A tyrosine on a helix, followed directly by a proline, marks the site considered here on a DUF4325 domain-containing protein from Burkholderiales. Variants of a nanobody were compared against this target. All structures and binding effects were predicted, and none was measured.

Target sequence: MISIARDFSLSPAARYRKEGPNSGQRFREELLYPPLAAGQKVIVNLDGAVGYGSSFLEEAFGGLIRSGLTLDELESRLTIESKLATYKNRVWRYIRSAAALARPRG

Starting nanobody: QVQLQESGGGLVQPGGSLRLSCAASGFTFGDALLSWVRQAPGEGREWVSSIYGPEGNTYYADSVKGRFTIARDNVKNTLYLLMDSLKSDDTAVYYCARFTFSGKGNSWGQGTQVTVSS

Numbering runs sequentially along each chain and follows no antibody scheme. Every mutation was made in the binder, on the best design so far, termed the parent.

## Candidate 1

S102N and G103Q altered CDR3, where S102 grazed target R66, S67 and G68, and G103 shared a backbone hydrogen bond with S67. The predicted verdict was an improved binder, which became the parent. Q103 kept that bond, added one to target Y33 and packed against Y33, A37, G68 and L69, while N102 remained peripheral. Neither mutation could be credited alone.

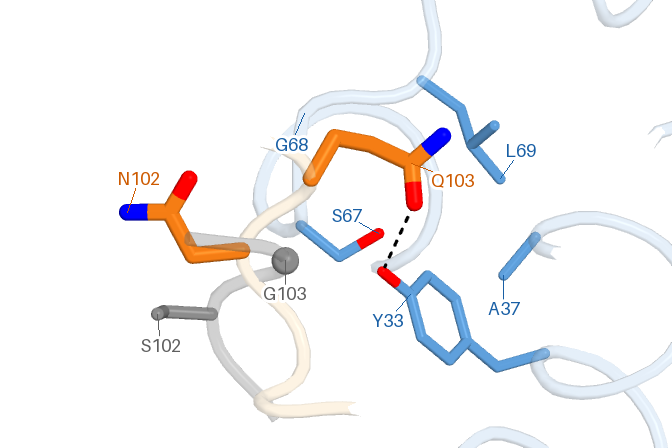
G103Q and S102N near target Y33, A37 and S67, with old side chains gray, new ones orange and target residues blue. Throughout, dashed lines are the polar contacts of just the one model drawn; some don't hold up in repeat predictions, and the text doesn't count them.

## Candidate 2

L33Y, N57Y and N102I replaced residues that, respectively, packed against target P34, hydrogen-bonded to E30 and brushed Y33 and S67. With these mutations, binding was expected to be far poorer. No reliable pose emerged, possibly because two added rings crowded the helix.

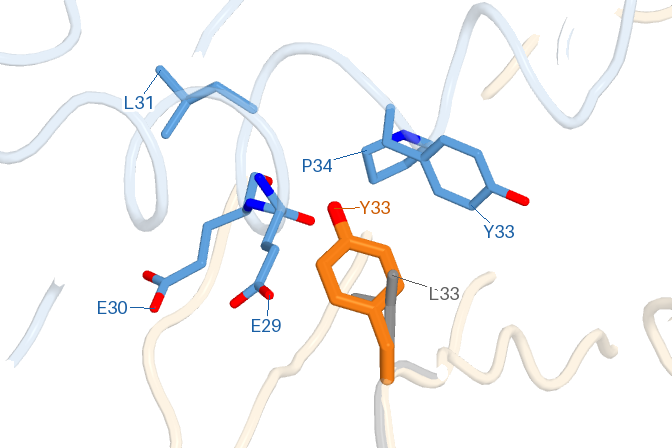
Binder L33Y, overlaid on the parent's pose, near target E30, Y33 and P34.

## Candidate 3

F29I changed a CDR1 residue with no stable target contact. Versus the parent, it was predicted to bind about equally well and was not retained. I29 also made no lasting contact, which probably explained the tolerance, although binder K65 lost a salt bridge to target D7.

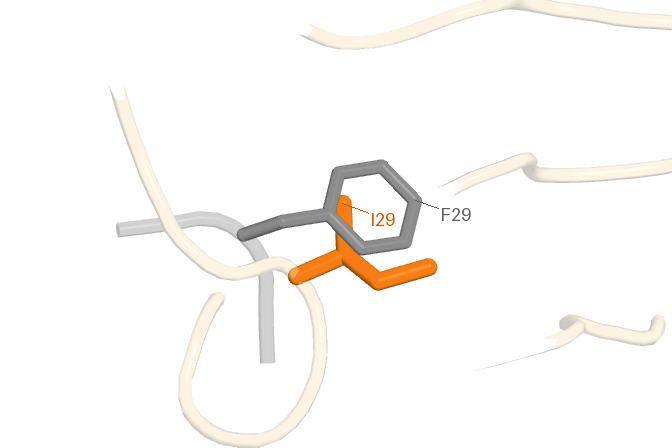
F29I, with no target residue close enough to draw.

## Candidate 4

S50M and Y59M in CDR2 accompanied F101Y in CDR3. S50 had grazed target P34, Y59 had hydrogen-bonded to R26 and E30 while resting on E30 and L31, and F101 had lain against E29 and Y33. The computed verdict was a severely impaired binder. Its placement was uncertain, but methionine could not have reproduced the tyrosine's hydrogen bonds, one plausible cause.

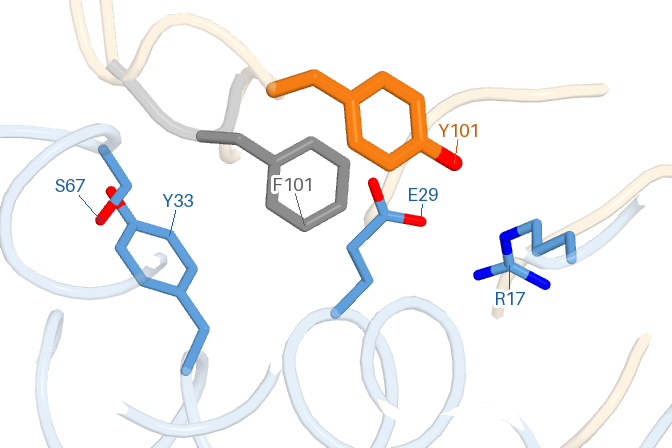
F101Y, overlaid on the parent's pose, near target R17, E29, Y33 and S67.

## Candidate 5

L33V, N102D and Q103G changed the CDR1 leucine lying against target P34, the asparagine brushing Y33 and S67, and the glutamine contacting Y33, A37 and the S67 loop. Binding was expected to be better, and all three were carried forward. V33 only skimmed target E29 and P34, D102 skimmed S67, and G103 kept just the backbone bond. The contacts did not explain the gain, but the glutamine side chain appeared dispensable.

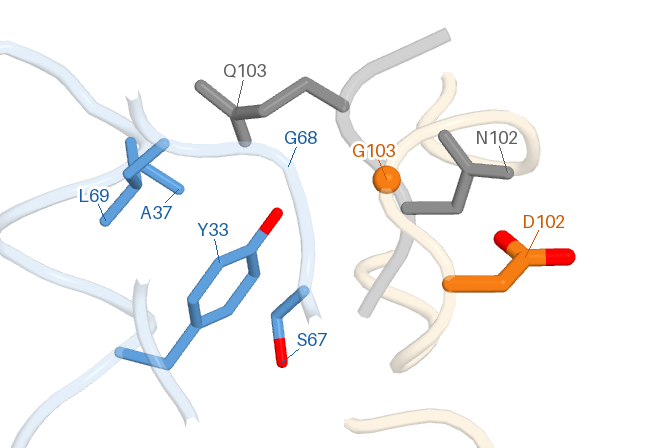
Q103G and N102D near target Y33, A37 and S67.

## Candidate 6

D102N exchanged the aspartate grazing target S67 for its amide. Versus the parent, this candidate was predicted to bind better and replaced it. N102 lightly touched target R66 and S67, and binder F101 regained packing against target Y33 that the preceding candidate had lost. A neutral residue may have seated CDR3 better, although binder D62 lost its salt bridge to target R6 and binder E55 approached the like-charged target E30.

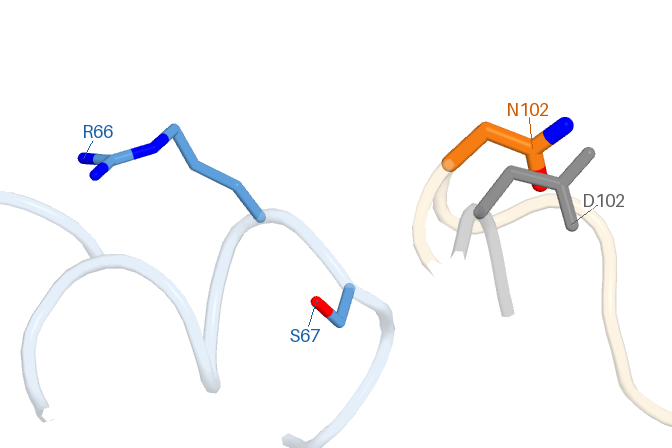
D102N beside target R66 and S67.

## Candidate 7

Y52D removed a CDR2 ring that lay against target R17 and E30. The predicted verdict was a greatly impaired binder. No dependable pose was obtained; aspartate probably sacrificed packing while bringing negative charge close to E30.

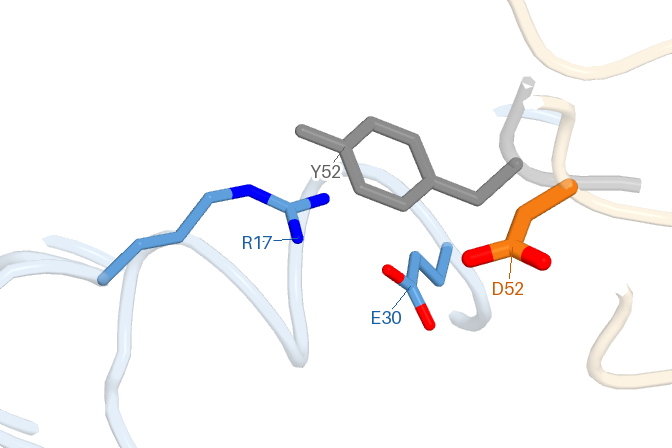
Y52D beside target R17 and E30.

## Candidate 8

N57H, F99Y and N106L were combined. N57 and N106 had hydrogen-bonded to target E30 and Y33, respectively, and F99 had covered Y33, P34 and A37. Binding was expected to be much poorer. The complex could not be modelled reliably, and either lost hydrogen bonds or a hydroxyl forced into a nonpolar contact could have contributed.

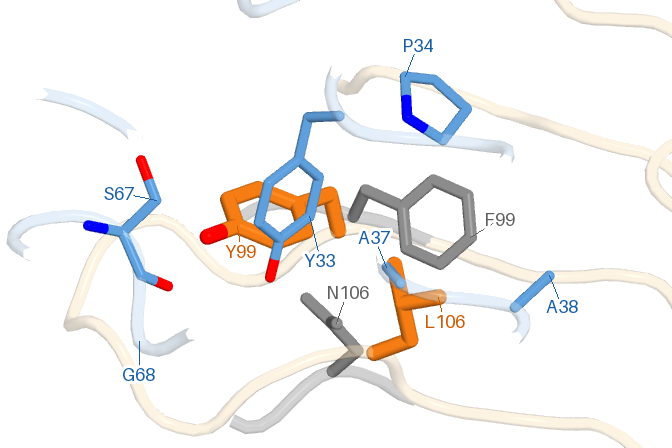
F99Y and N106L, overlaid on the parent's pose, near target Y33, P34 and A37.

## Candidate 9

S50A, N57R and G103S altered residues that grazed target P34, hydrogen-bonded to E30 and paired with the S67 backbone, respectively. Versus the parent, the candidate was predicted to bind far worse. A50 lost the light contact, while R57 formed a salt bridge with target E30 close to the positive R17 and R26. S103 kept the S67 bond and added a backbone hydrogen bond to target Y33. These contacts did not readily explain so large a loss.

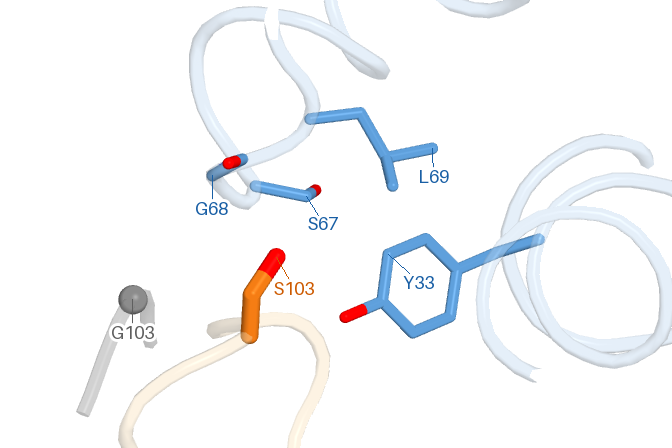
G103S near target Y33, S67 and G68, with the parent overlaid on the new pose.

## Candidate 10

S50R replaced the small serine that brushed target P34. The computed verdict was a severely impaired binder. No trustworthy pose was found, suggesting that a long, charged side chain could not fit beside the proline.

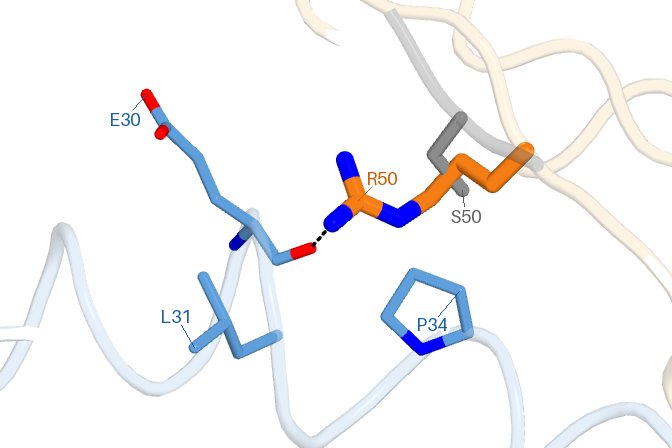
S50R near target E30, L31 and P34.

## Candidate 11

N57R alone replaced the asparagine hydrogen-bonded to target E30. Binding was expected to be comparable, and the parent was kept. R57 formed a salt bridge with E30 and packed against target R26, gains perhaps offset by repulsion from R17 and R26. The loss in candidate 9 therefore probably involved S50A, G103S or the combination of mutations.

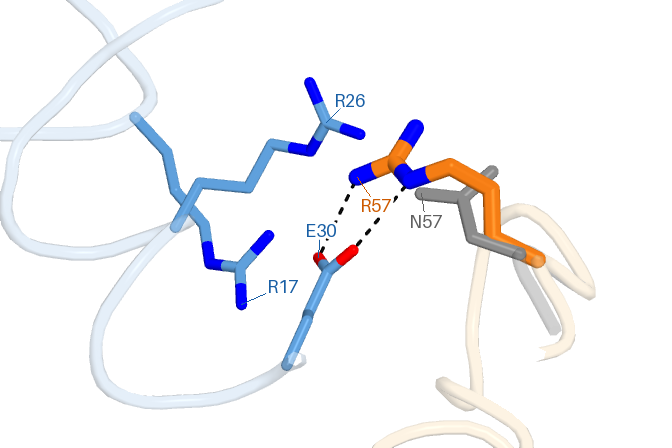
N57R among target R17, R26 and E30.

## Candidate 12

V33L enlarged the valine skimming target E29 and P34, and K104P replaced a CDR3 lysine without stable contacts. Versus the parent, the pair was predicted to bind far worse. Neither new residue engaged the target steadily, and binder N57 lost its bond to target E30. Because earlier parents had carried leucine, distortion of CDR3 by proline was the likelier cause, though it was not isolated.

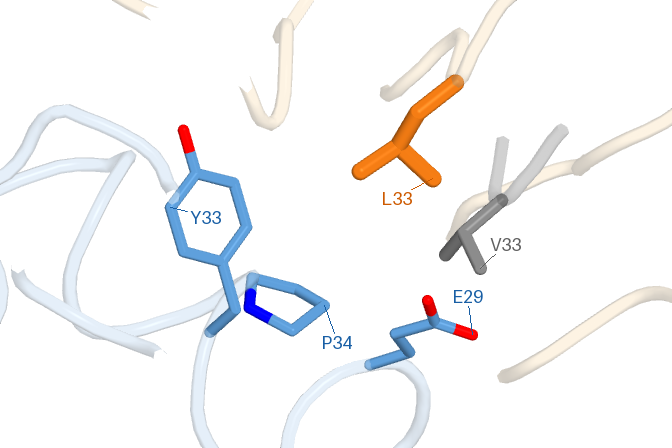
Binder V33L near target E29, Y33 and P34.

## Candidate 13

S50M and Y59I replaced the serine beside target P34 and the tyrosine engaging R26, E30 and L31. The predicted verdict was a greatly impaired binder, with no reliable placement. As in candidate 4, added bulk at binder position 50 could not be separated from loss of the Y59 ring and hydroxyl.

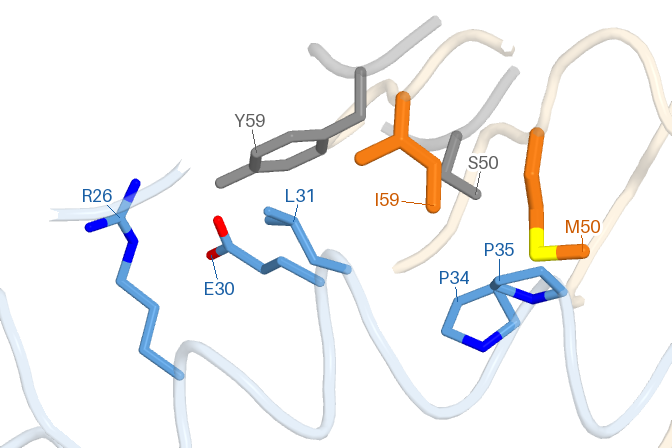
Y59I and S50M near target R26, E30, L31 and P34.

## Candidate 14

N106M removed the CDR3 amide hydrogen-bonded to target Y33. With this mutation, binding was expected to be far poorer. The pose was unresolved, but the result suggested that the tyrosine needed a polar partner here.

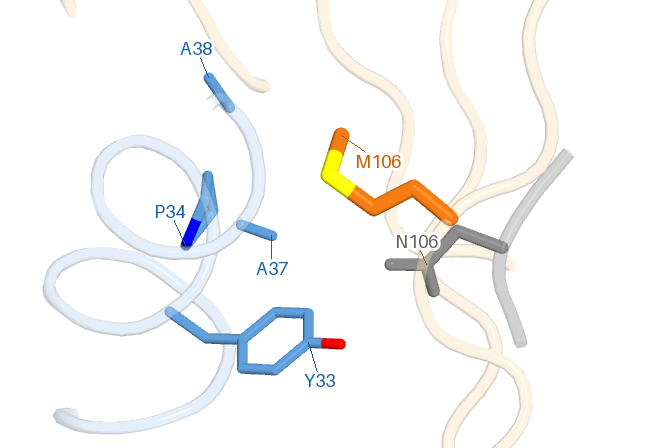
N106M, overlaid on the parent's pose, near target Y33, P34, A37 and A38.

## Candidate 15

N106E put a carboxylate in place of the same partner of target Y33. Versus the parent, it was predicted to bind worse, though less drastically than methionine. E106 retained a hydrogen bond to Y33 and packed against it. That bond may have limited the damage, with the extra length or charge still carrying a cost.

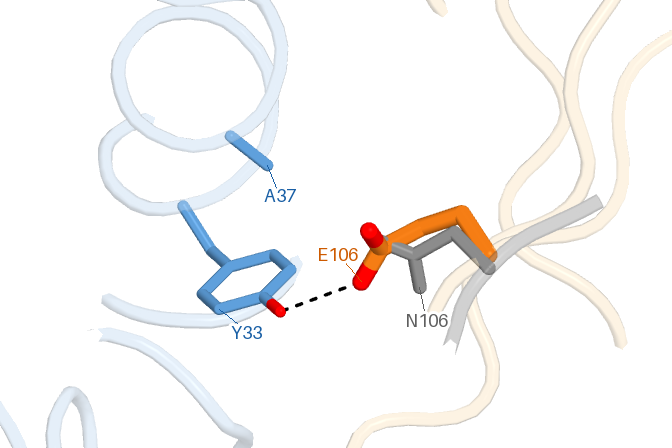
N106E beside target Y33 and A37.

## Candidate 16

Y52L, N57K and G103Q changed the ring against target R17 and E30, the amide bonded to E30 and the glycine paired with S67. The computed verdict was a severely impaired binder. L52 packed only against target E30, K57 formed a salt bridge with E30 near the positive R26, and Q103 merely grazed S67. Binder Y59 also lost its bond to target R26, suggesting that both CDR2 and CDR3 had loosened.

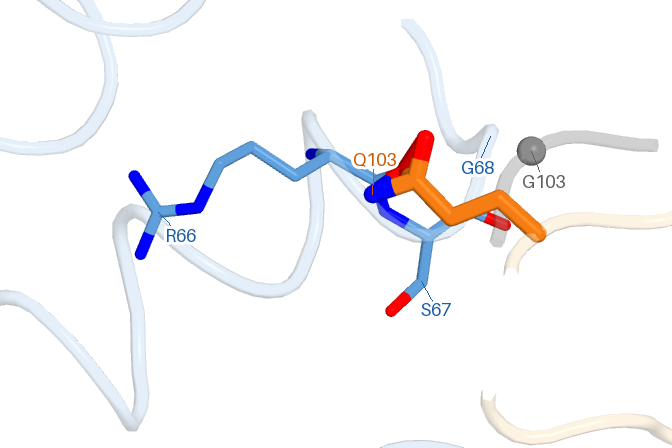
G103Q near target R66, S67 and G68.

## Final design and target preferences

Candidate 6 was the best overall and was predicted to bind far better than the starting nanobody, from which it differed by L33V and S102N. Its interface was modelled with confidence.

Final sequence: QVQLQESGGGLVQPGGSLRLSCAASGFTFGDAVLSWVRQAPGEGREWVSSIYGPEGNTYYADSVKGRFTIARDNVKNTLYLLMDSLKSDDTAVYYCARFTFNGKGNSWGQGTQVTVSS

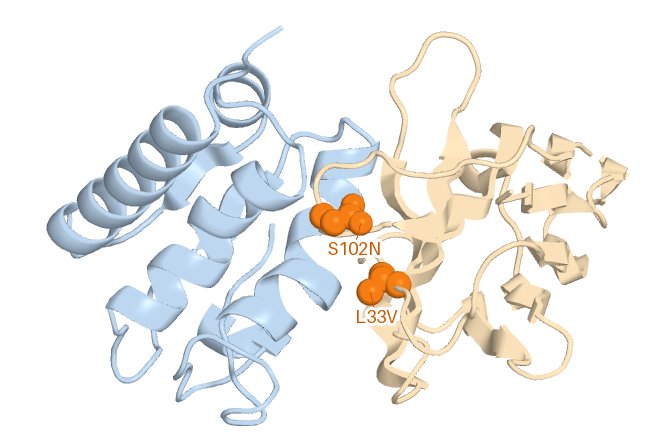
The final complex, with the target pale blue, the binder pale orange and side chains differing from the start as orange spheres.

The predictions favored aromatic packing along the target's helical surface, supported by neutral hydrogen-bonding groups. In CDR2, Y52 lay against target R17 and E30, Y59 bonded to R26 and E30, and N57 bonded to E30, a role arginine could also fill. In CDR3, F99 and F101 packed against target Y33, N106 supplied its polar partner, and G103 paired with the S67 backbone. Asparagine was preferred to aspartate at binder position 102. Framework W47 covered target P34 and P35, and framework V37 and R45 met target A38, although these positions were never varied.

The predictions disfavored aspartate at binder position 52, arginine in place of the small S50, and methionine or glutamate at 106. Replacing Y59 or F99 and placing proline at 104 also appeared unfavorable, but only on the evidence of combined mutations.